# Shaping a minibinder against a bacterial YCII-related protein

The target is a bacterial YCII-related domain-containing protein. Its binding site is a largely hydrophobic group of strands, bordered by helices, loops and several charged side chains.

Target sequence: MFIVILTYQKPLEVIDALLEAHVRYLDENYARGLFLASGRREPRTGGVILARAGSRSVLETALAEDPFAREGAASYEIIEFIPGKVAPHLSAMLE

Starting minibinder, 86 residues: RVEVDLRRARSVADSEDGDERLPFFMRAELYGSPEFRETARAGVLAAQAVLEEQGGELSEESRRIIRMIKRNFEAFLDALDEEENQ

Folding the sequences together gives this model.
Amino acid sequence: MFIVILTYQKPLEVIDALLEAHVRYLDENYARGLFLASGRREPRTGGVILARAGSRSVLETALAEDPFAREGAASYEIIEFIPGKVAPHLSAMLE
Amino acid sequence: RVEVDLRRARSVADSEDGDERLPFFMRAELYGSPEFRETARAGVLAAQAVLEEQGGELSEESRRIIRMIKRNFEAFLDALDEEENQ
């Protein structure tokens, strides 16, 4: 389980030009079951993705496909959470 | 039907509660569905565990963002619980 924090590295004009492609990329990964939720940060400095991946490398491969990543428009901080340490009855929900 | 209405999620994103509000939005069907409740609970647990286990290794900015994630999902769960109890 991962929290991904995106920080924009380019002006909002560049971000807006890529936004439609980025949203389609998010939708594809929602359909894959890789992304569970996402949102835009306020103020508009980036975004956040909540992801469920089998490994960090699977997630990193998927993040590299993001139009923002391909254009160098955002940086990504990946924070891993291990589901089994919080509540045993919720571990199955997080798998 | 898989397609969802993003208007509700956009309304949350337009909150006036300053820097500590990170809008999370889901498709409208997920917003009221068991799957979205489970996702929101998972989000709260993930954010809490990161703050407890890795908080000292994170920048202050990252900790603030993770705290906002937790707060947004908690507020959503509270709103759903209130609707069920009315």
């Amino acid at each position: 389980m991962f929290i991904v924090i995106l920080t924009y590295q380019k002006p909002l004009e560049v971000i807006d030009a890529l936004l439609e492609a980025h949203v389609r990329y998010l939708d594809e990964n929602y359909a894959r079951g890789l992304f569970l939720a996402s949102g835009r940060r306020e103020p508009r400095t980036g975004g956040v993705i909540l992801a469920r991946a089998g490994s960090r490398s699977v997630l990193e491969t998927a993040l590299a496909e993001d139009p923002f990543a391909r254009e160098g428009a955002a940086s990504y901080e990946i924070i891993e959470f291990i589901p089994g340490k919080v509540a045993p009855h919720l571990s199955a929900m997080l798998e | 039907r898989v397609e969802v209405d993003l208007r509700r999620a956009r309304s949350v994103a337009d909150s006036e509660d300053g820097d500590e509000r990170l809008p999370f939005f889901m498709r409208a069907e997920l917003y009221g569905s068991p799957e979205f409740r489970e996702t929101a609970r998972a989000g709260v647990l993930a954010a809490q565990a990161v703050l407890e286990e890795q908080g000292g290794e994170l920048s202050e900015e990252s900790r603030r963002i993770i705290r906002m994630i937790k707060r947004n999902f908690e507020a959503f769960l509270d709103a759903l619980d209130e609707e069920e109890n009315q």

All structures and binding effects here come from calculation, not experiment. Each mutant is built on, and compared with, the current lead, meaning the best design so far.

## The binder's helices and third strand

What happens with I65M, in the binder's second helix, where isoleucine rests against target I5 and R41? The change is predicted to be deleterious, and the mutant cannot be placed reliably on the target. The spot may prefer a branched, less flexible hydrophobic side chain.

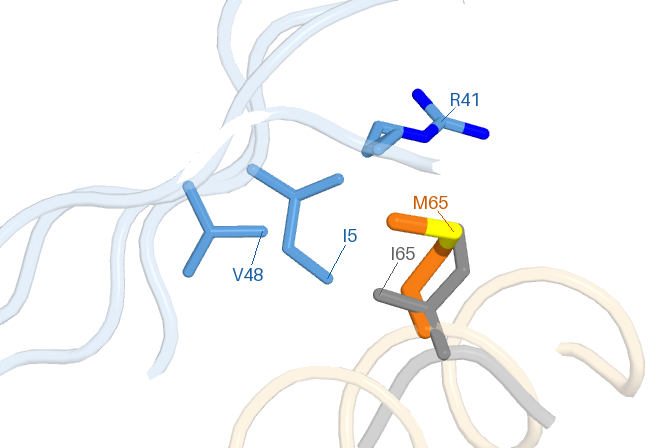
I65M beside target I5, R41 and V48, with the old side chain gray, the new one orange and target residues blue. These views use one predicted model apiece and draw its polar contacts as dashes; a bond that most other predictions lack is treated as absent in the text.

Does L45E matter, given that this first-helix leucine lies against target L90? Predicted binding is essentially unchanged, and the starting design stays. Glutamate only grazes L90, while binder F73 gains a contact with target A37 that may offset the loss.

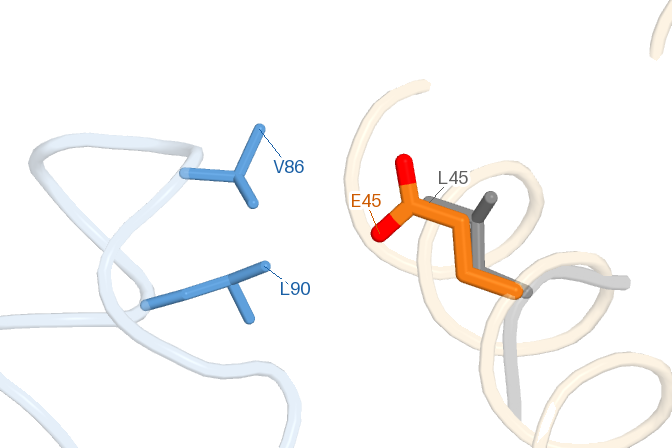
L45E with target V86 and L90.

What about L22D, on the third strand against target R41 and V48, together with I66V, on the second helix against target I79? The pair is predicted to be about neutral and is not kept. The binder shifts, its aspartate finds no stable partner, and its valine just brushes target I3 and I79. The contacts do not explain why this costs so little.

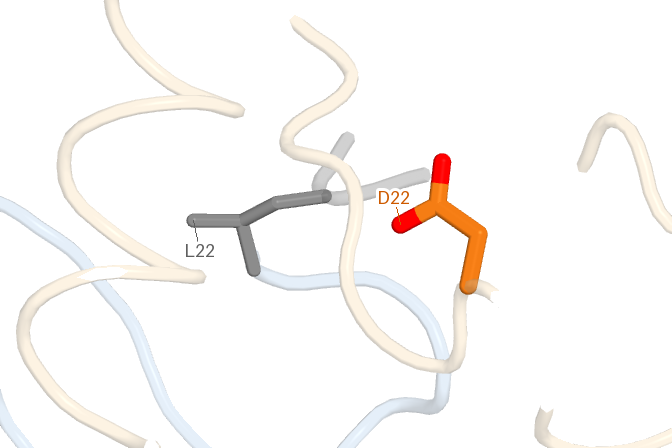
L22D, with the old binder overlaid on the new pose and no target residue near enough to draw.

How does R41E fare, replacing a first-helix arginine that has no lasting contact with the target? It is favored by the calculation and becomes the current lead. The glutamate hydrogen-bonds to target H89 and leans on L90, which also meets binder E38 but loses binder L45. Giving an idle position a polar partner probably helps.

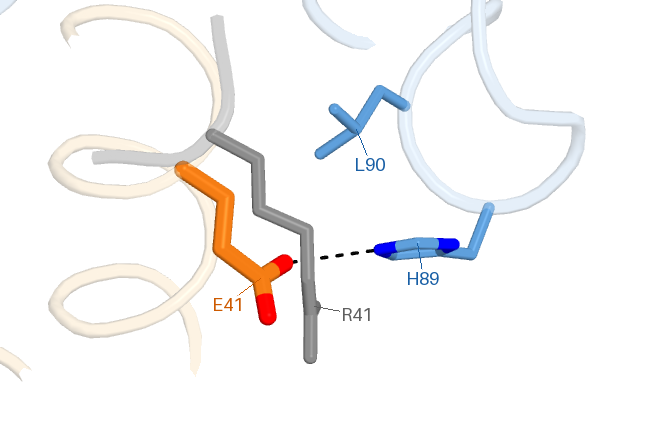
Binder R41E with target H89 and L90.

## Around the target's arginine-bearing strand

What follows from F24E plus L58R, when binder F24 pairs its backbone with target R40 and the loop residue L58 covers target I79? Predicted binding is greatly reduced, and no dependable bound arrangement emerges. Both changes put charge in place of a hydrophobic group, and either could be responsible.

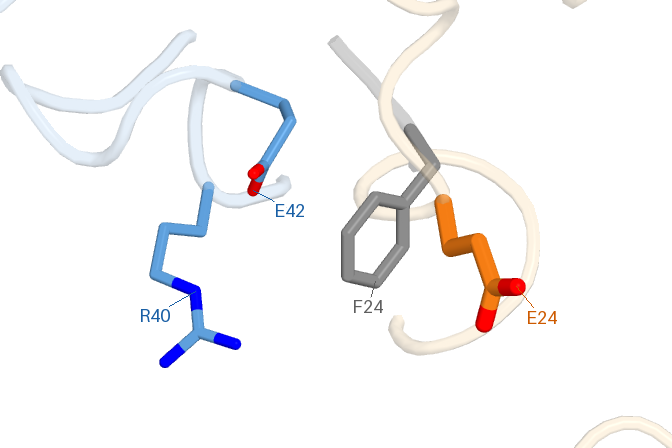
F24E with target R40 and E42.

And P23F, where the binder's strand proline touches target R41? The predicted effect is strongly positive, making this the current lead. F23 forms a backbone hydrogen bond with target R40 and lies against R40 and E42. Nearby, binder R21 pairs with the backbone of target E42, and binder E20 forms a salt bridge with target R41. Proline lacks an amide hydrogen, so replacing it probably lets the strands pair more fully, with the ring adding packing.

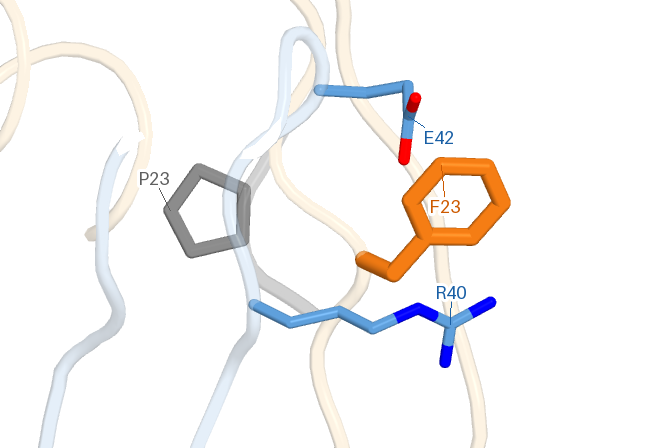
P23F with target R40 and E42, the old binder overlaid on the new pose.

What does F24E do alone, now that the ring sits among target A37, S38, V48 and L50? This mutant is expected to be a much weaker binder. Glutamate scarcely reaches target S38 and G39, and hydrogen bonds to target Y30 disappear. A mostly nonpolar patch is presumably a poor home for a carboxylate.

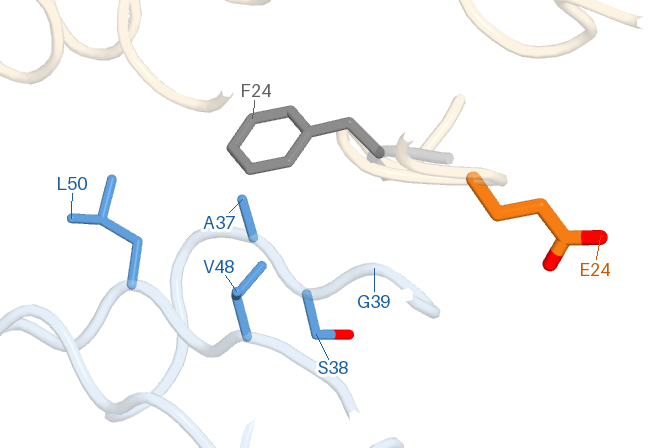
F24E with target A37, S38, G39, V48 and L50.

How is I65E received, at the binder isoleucine lying against target I5 and R41? The calculation strongly disfavors it and yields no trustworthy complex. Although the arginine offers an opposite charge, hydrophobic cover for target I5 seems to matter more.

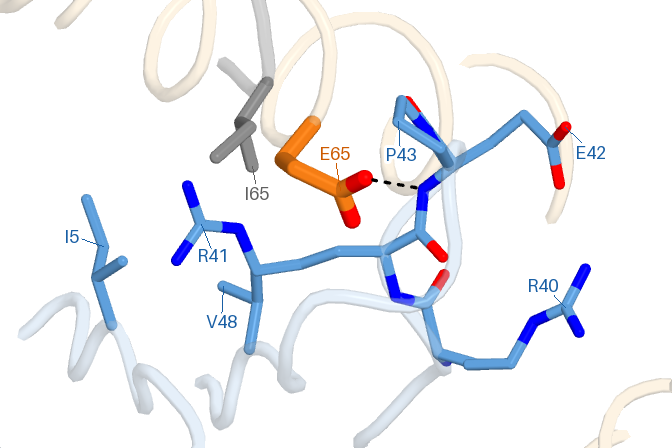
I65E with surrounding target residues, including I5, R41 and V48.

Suppose F23R replaces the ring over target R40 and E42, while E38D shortens a first-helix side chain touching target L90? The predicted effect is strongly negative. Binder R23 retains the backbone bond and forms a salt bridge with target E42, and binder D38 meets target M93, but binder F24 loses target A37 and L50. The salt bridge may not repay the lost packing, though neither change can be blamed alone.

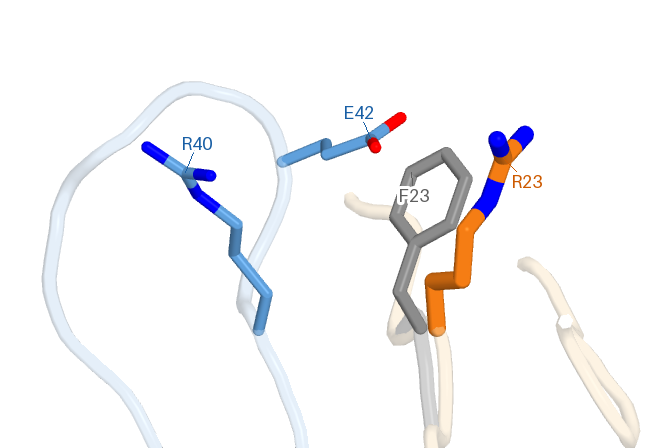
F23R with target R40 and E42.

## The hydrophobic face and neighboring loops

What comes of combining R27P, at a loop arginine that touches and hydrogen-bonds to target Y30, with A46V, at a first-helix alanine against target F81? Predicted binding is improved, and both changes enter the current lead. Proline stays against Y30 without the hydrogen bond, while valine reaches target M1, I3, F81 and L94. Better filling of that hydrophobic hollow is a plausible reason, but the two effects are not separated.

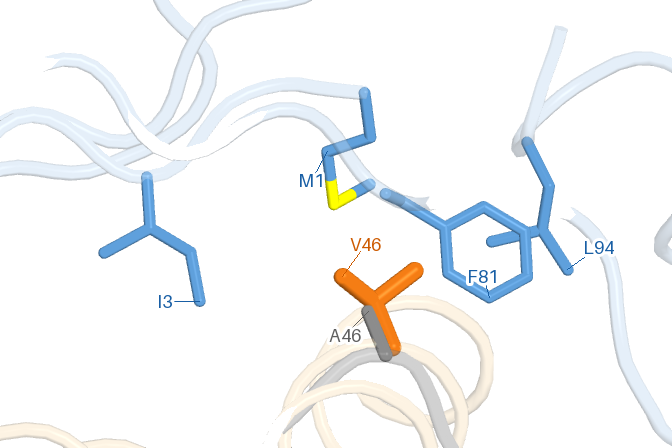
A46V with target M1, I3, F81 and L94.

Does E20D make a difference, where the binder's loop glutamate forms a salt bridge with target R41 and rests on P43? It is predicted to be highly deleterious. Aspartate loses the bridge and only skims target E42 and P43. The charge is the same, but a side chain one carbon shorter apparently cannot reach its partner.

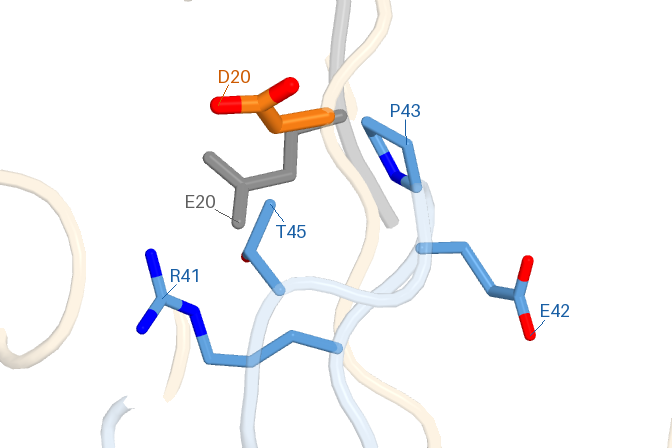
E20D with target R41, E42, P43 and T45.

What of V50I, which enlarges a first-helix valine seated on target I79 and F81? Predicted binding is sharply reduced. Isoleucine keeps both partners, while binder E20 loses target P43 and binder E41 loses target L90. The extra bulk may nudge the binder out of place, though the local contacts offer no clear explanation.

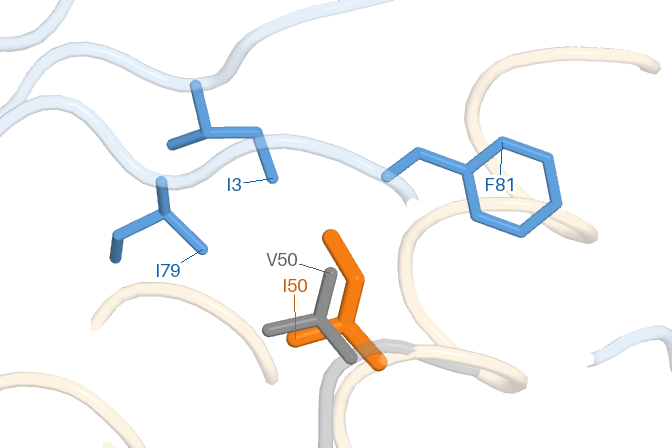
V50I with target I3, I79 and F81.

How does the calculation treat I66E, at a second-helix isoleucine now touching target I3? The mutant is heavily disfavored. Glutamate still meets I3, but binder residues 20 to 22 each lose some packing. Since valine was tolerated here in an earlier double mutant, the likely problem is charge against a nonpolar surface.

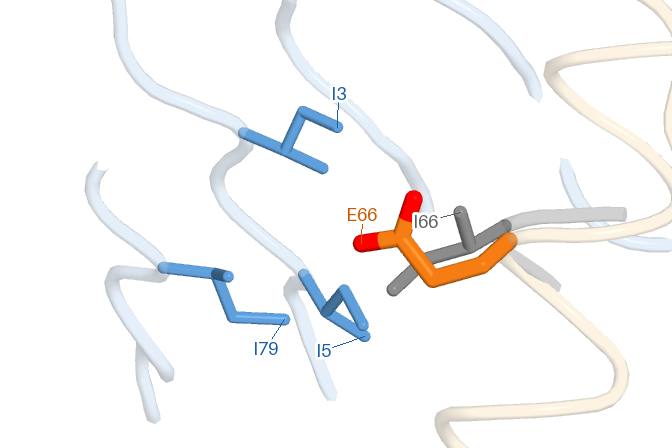
I66E with target I3, I5 and I79.

## The stretch from target L36 to G39

What is the effect of F25V, where the binder's strand pairs with the backbone of target S38 and lies over G39? A far weaker binder is expected. Valine preserves the pairing and adds backbone hydrogen bonds to target Y30 and S38, yet binder F24 and I69 both lose target L50. The cost may come from disturbed packing nearby more than from the missing ring itself.

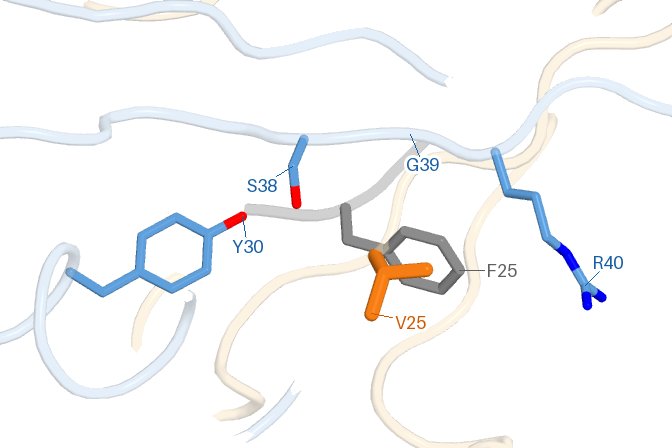
F25V with target Y30, S38, G39 and R40.

Where does T39H lead, at a first-helix threonine resting on target L36? Its predicted effect is markedly negative. Histidine keeps that contact and hydrogen-bonds to the L36 backbone, but binder F24 parts from target A37, S38 and V48. The larger residue seems to gain its bond at the expense of the strand's packing.

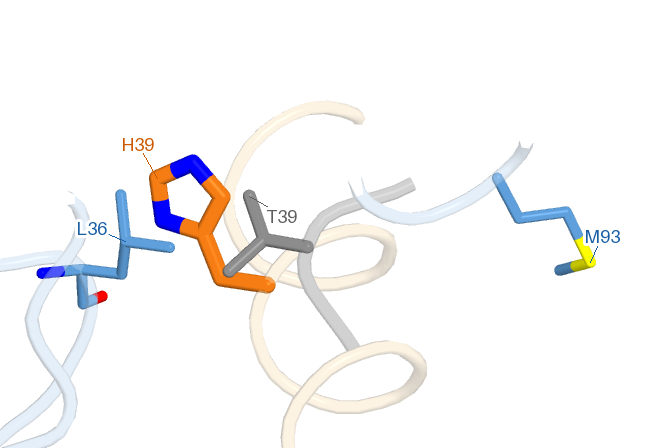
T39H with target L36 and M93.

What if F24L, at the ring contacting target A37, S38, V48 and L50, accompanies F25D, at the residue meeting target S38 and G39? Together they are predicted to be roughly neutral, and the current lead stands. Leucine retains only A37, and aspartate only the backbone bond to S38. Given the other mutants at these positions, the contacts do not account for this tolerance.

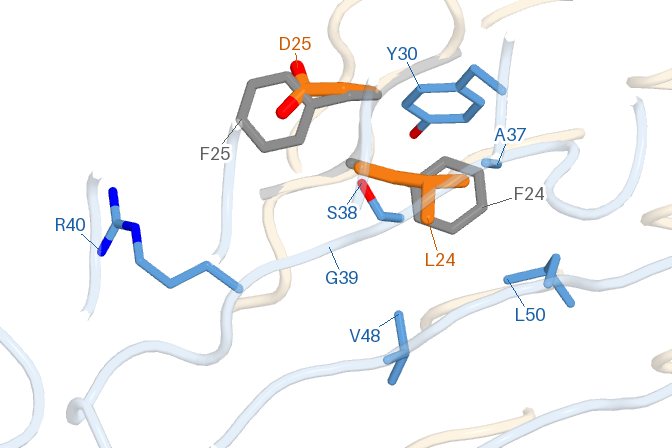
F24L and F25D with nearby target residues, including A37, S38, G39, V48 and L50.

## The interface as a whole

The best design carries P23F, R27P, R41E and A46V, and is expected to be a much stronger binder than the start.

Its sequence: RVEVDLRRARSVADSEDGDERLFFFMPAELYGSPEFRETAEAGVLVAQAVLEEQGGELSEESRRIIRMIKRNFEAFLDALDEEENQ

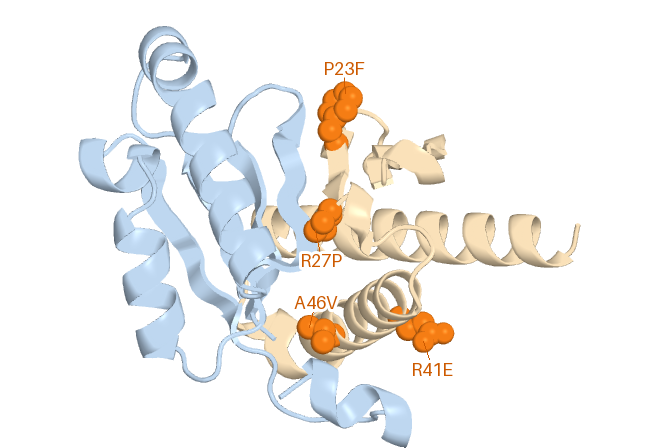
The whole final complex, with the target pale blue, the binder pale orange and side chains that differ from the start as orange spheres.

The predictions favor a binder strand, residues 21 to 25, that pairs its backbone with target S38, R40 and E42. Phenylalanine is preferred over proline at binder position 23, position 24 suits a hydrophobic side chain, and position 20 needs glutamate's reach to target R41.

On the binder's helices, they favor closely fitted nonpolar residues: valine at 46 (tested only alongside proline at 27), valine at 50, and isoleucine at 65 and 66, together covering target I3, I5, I79 and F81. Glutamate at binder position 41 suits the area around target H89 and L90.

The calculations argue against negative charge at binder positions 24, 65 and 66, extra bulk at 39 and 50, methionine at 65 and valine at 25. They also disfavor mutants that gain a hydrogen bond or salt bridge while loosening the packing of binder F24.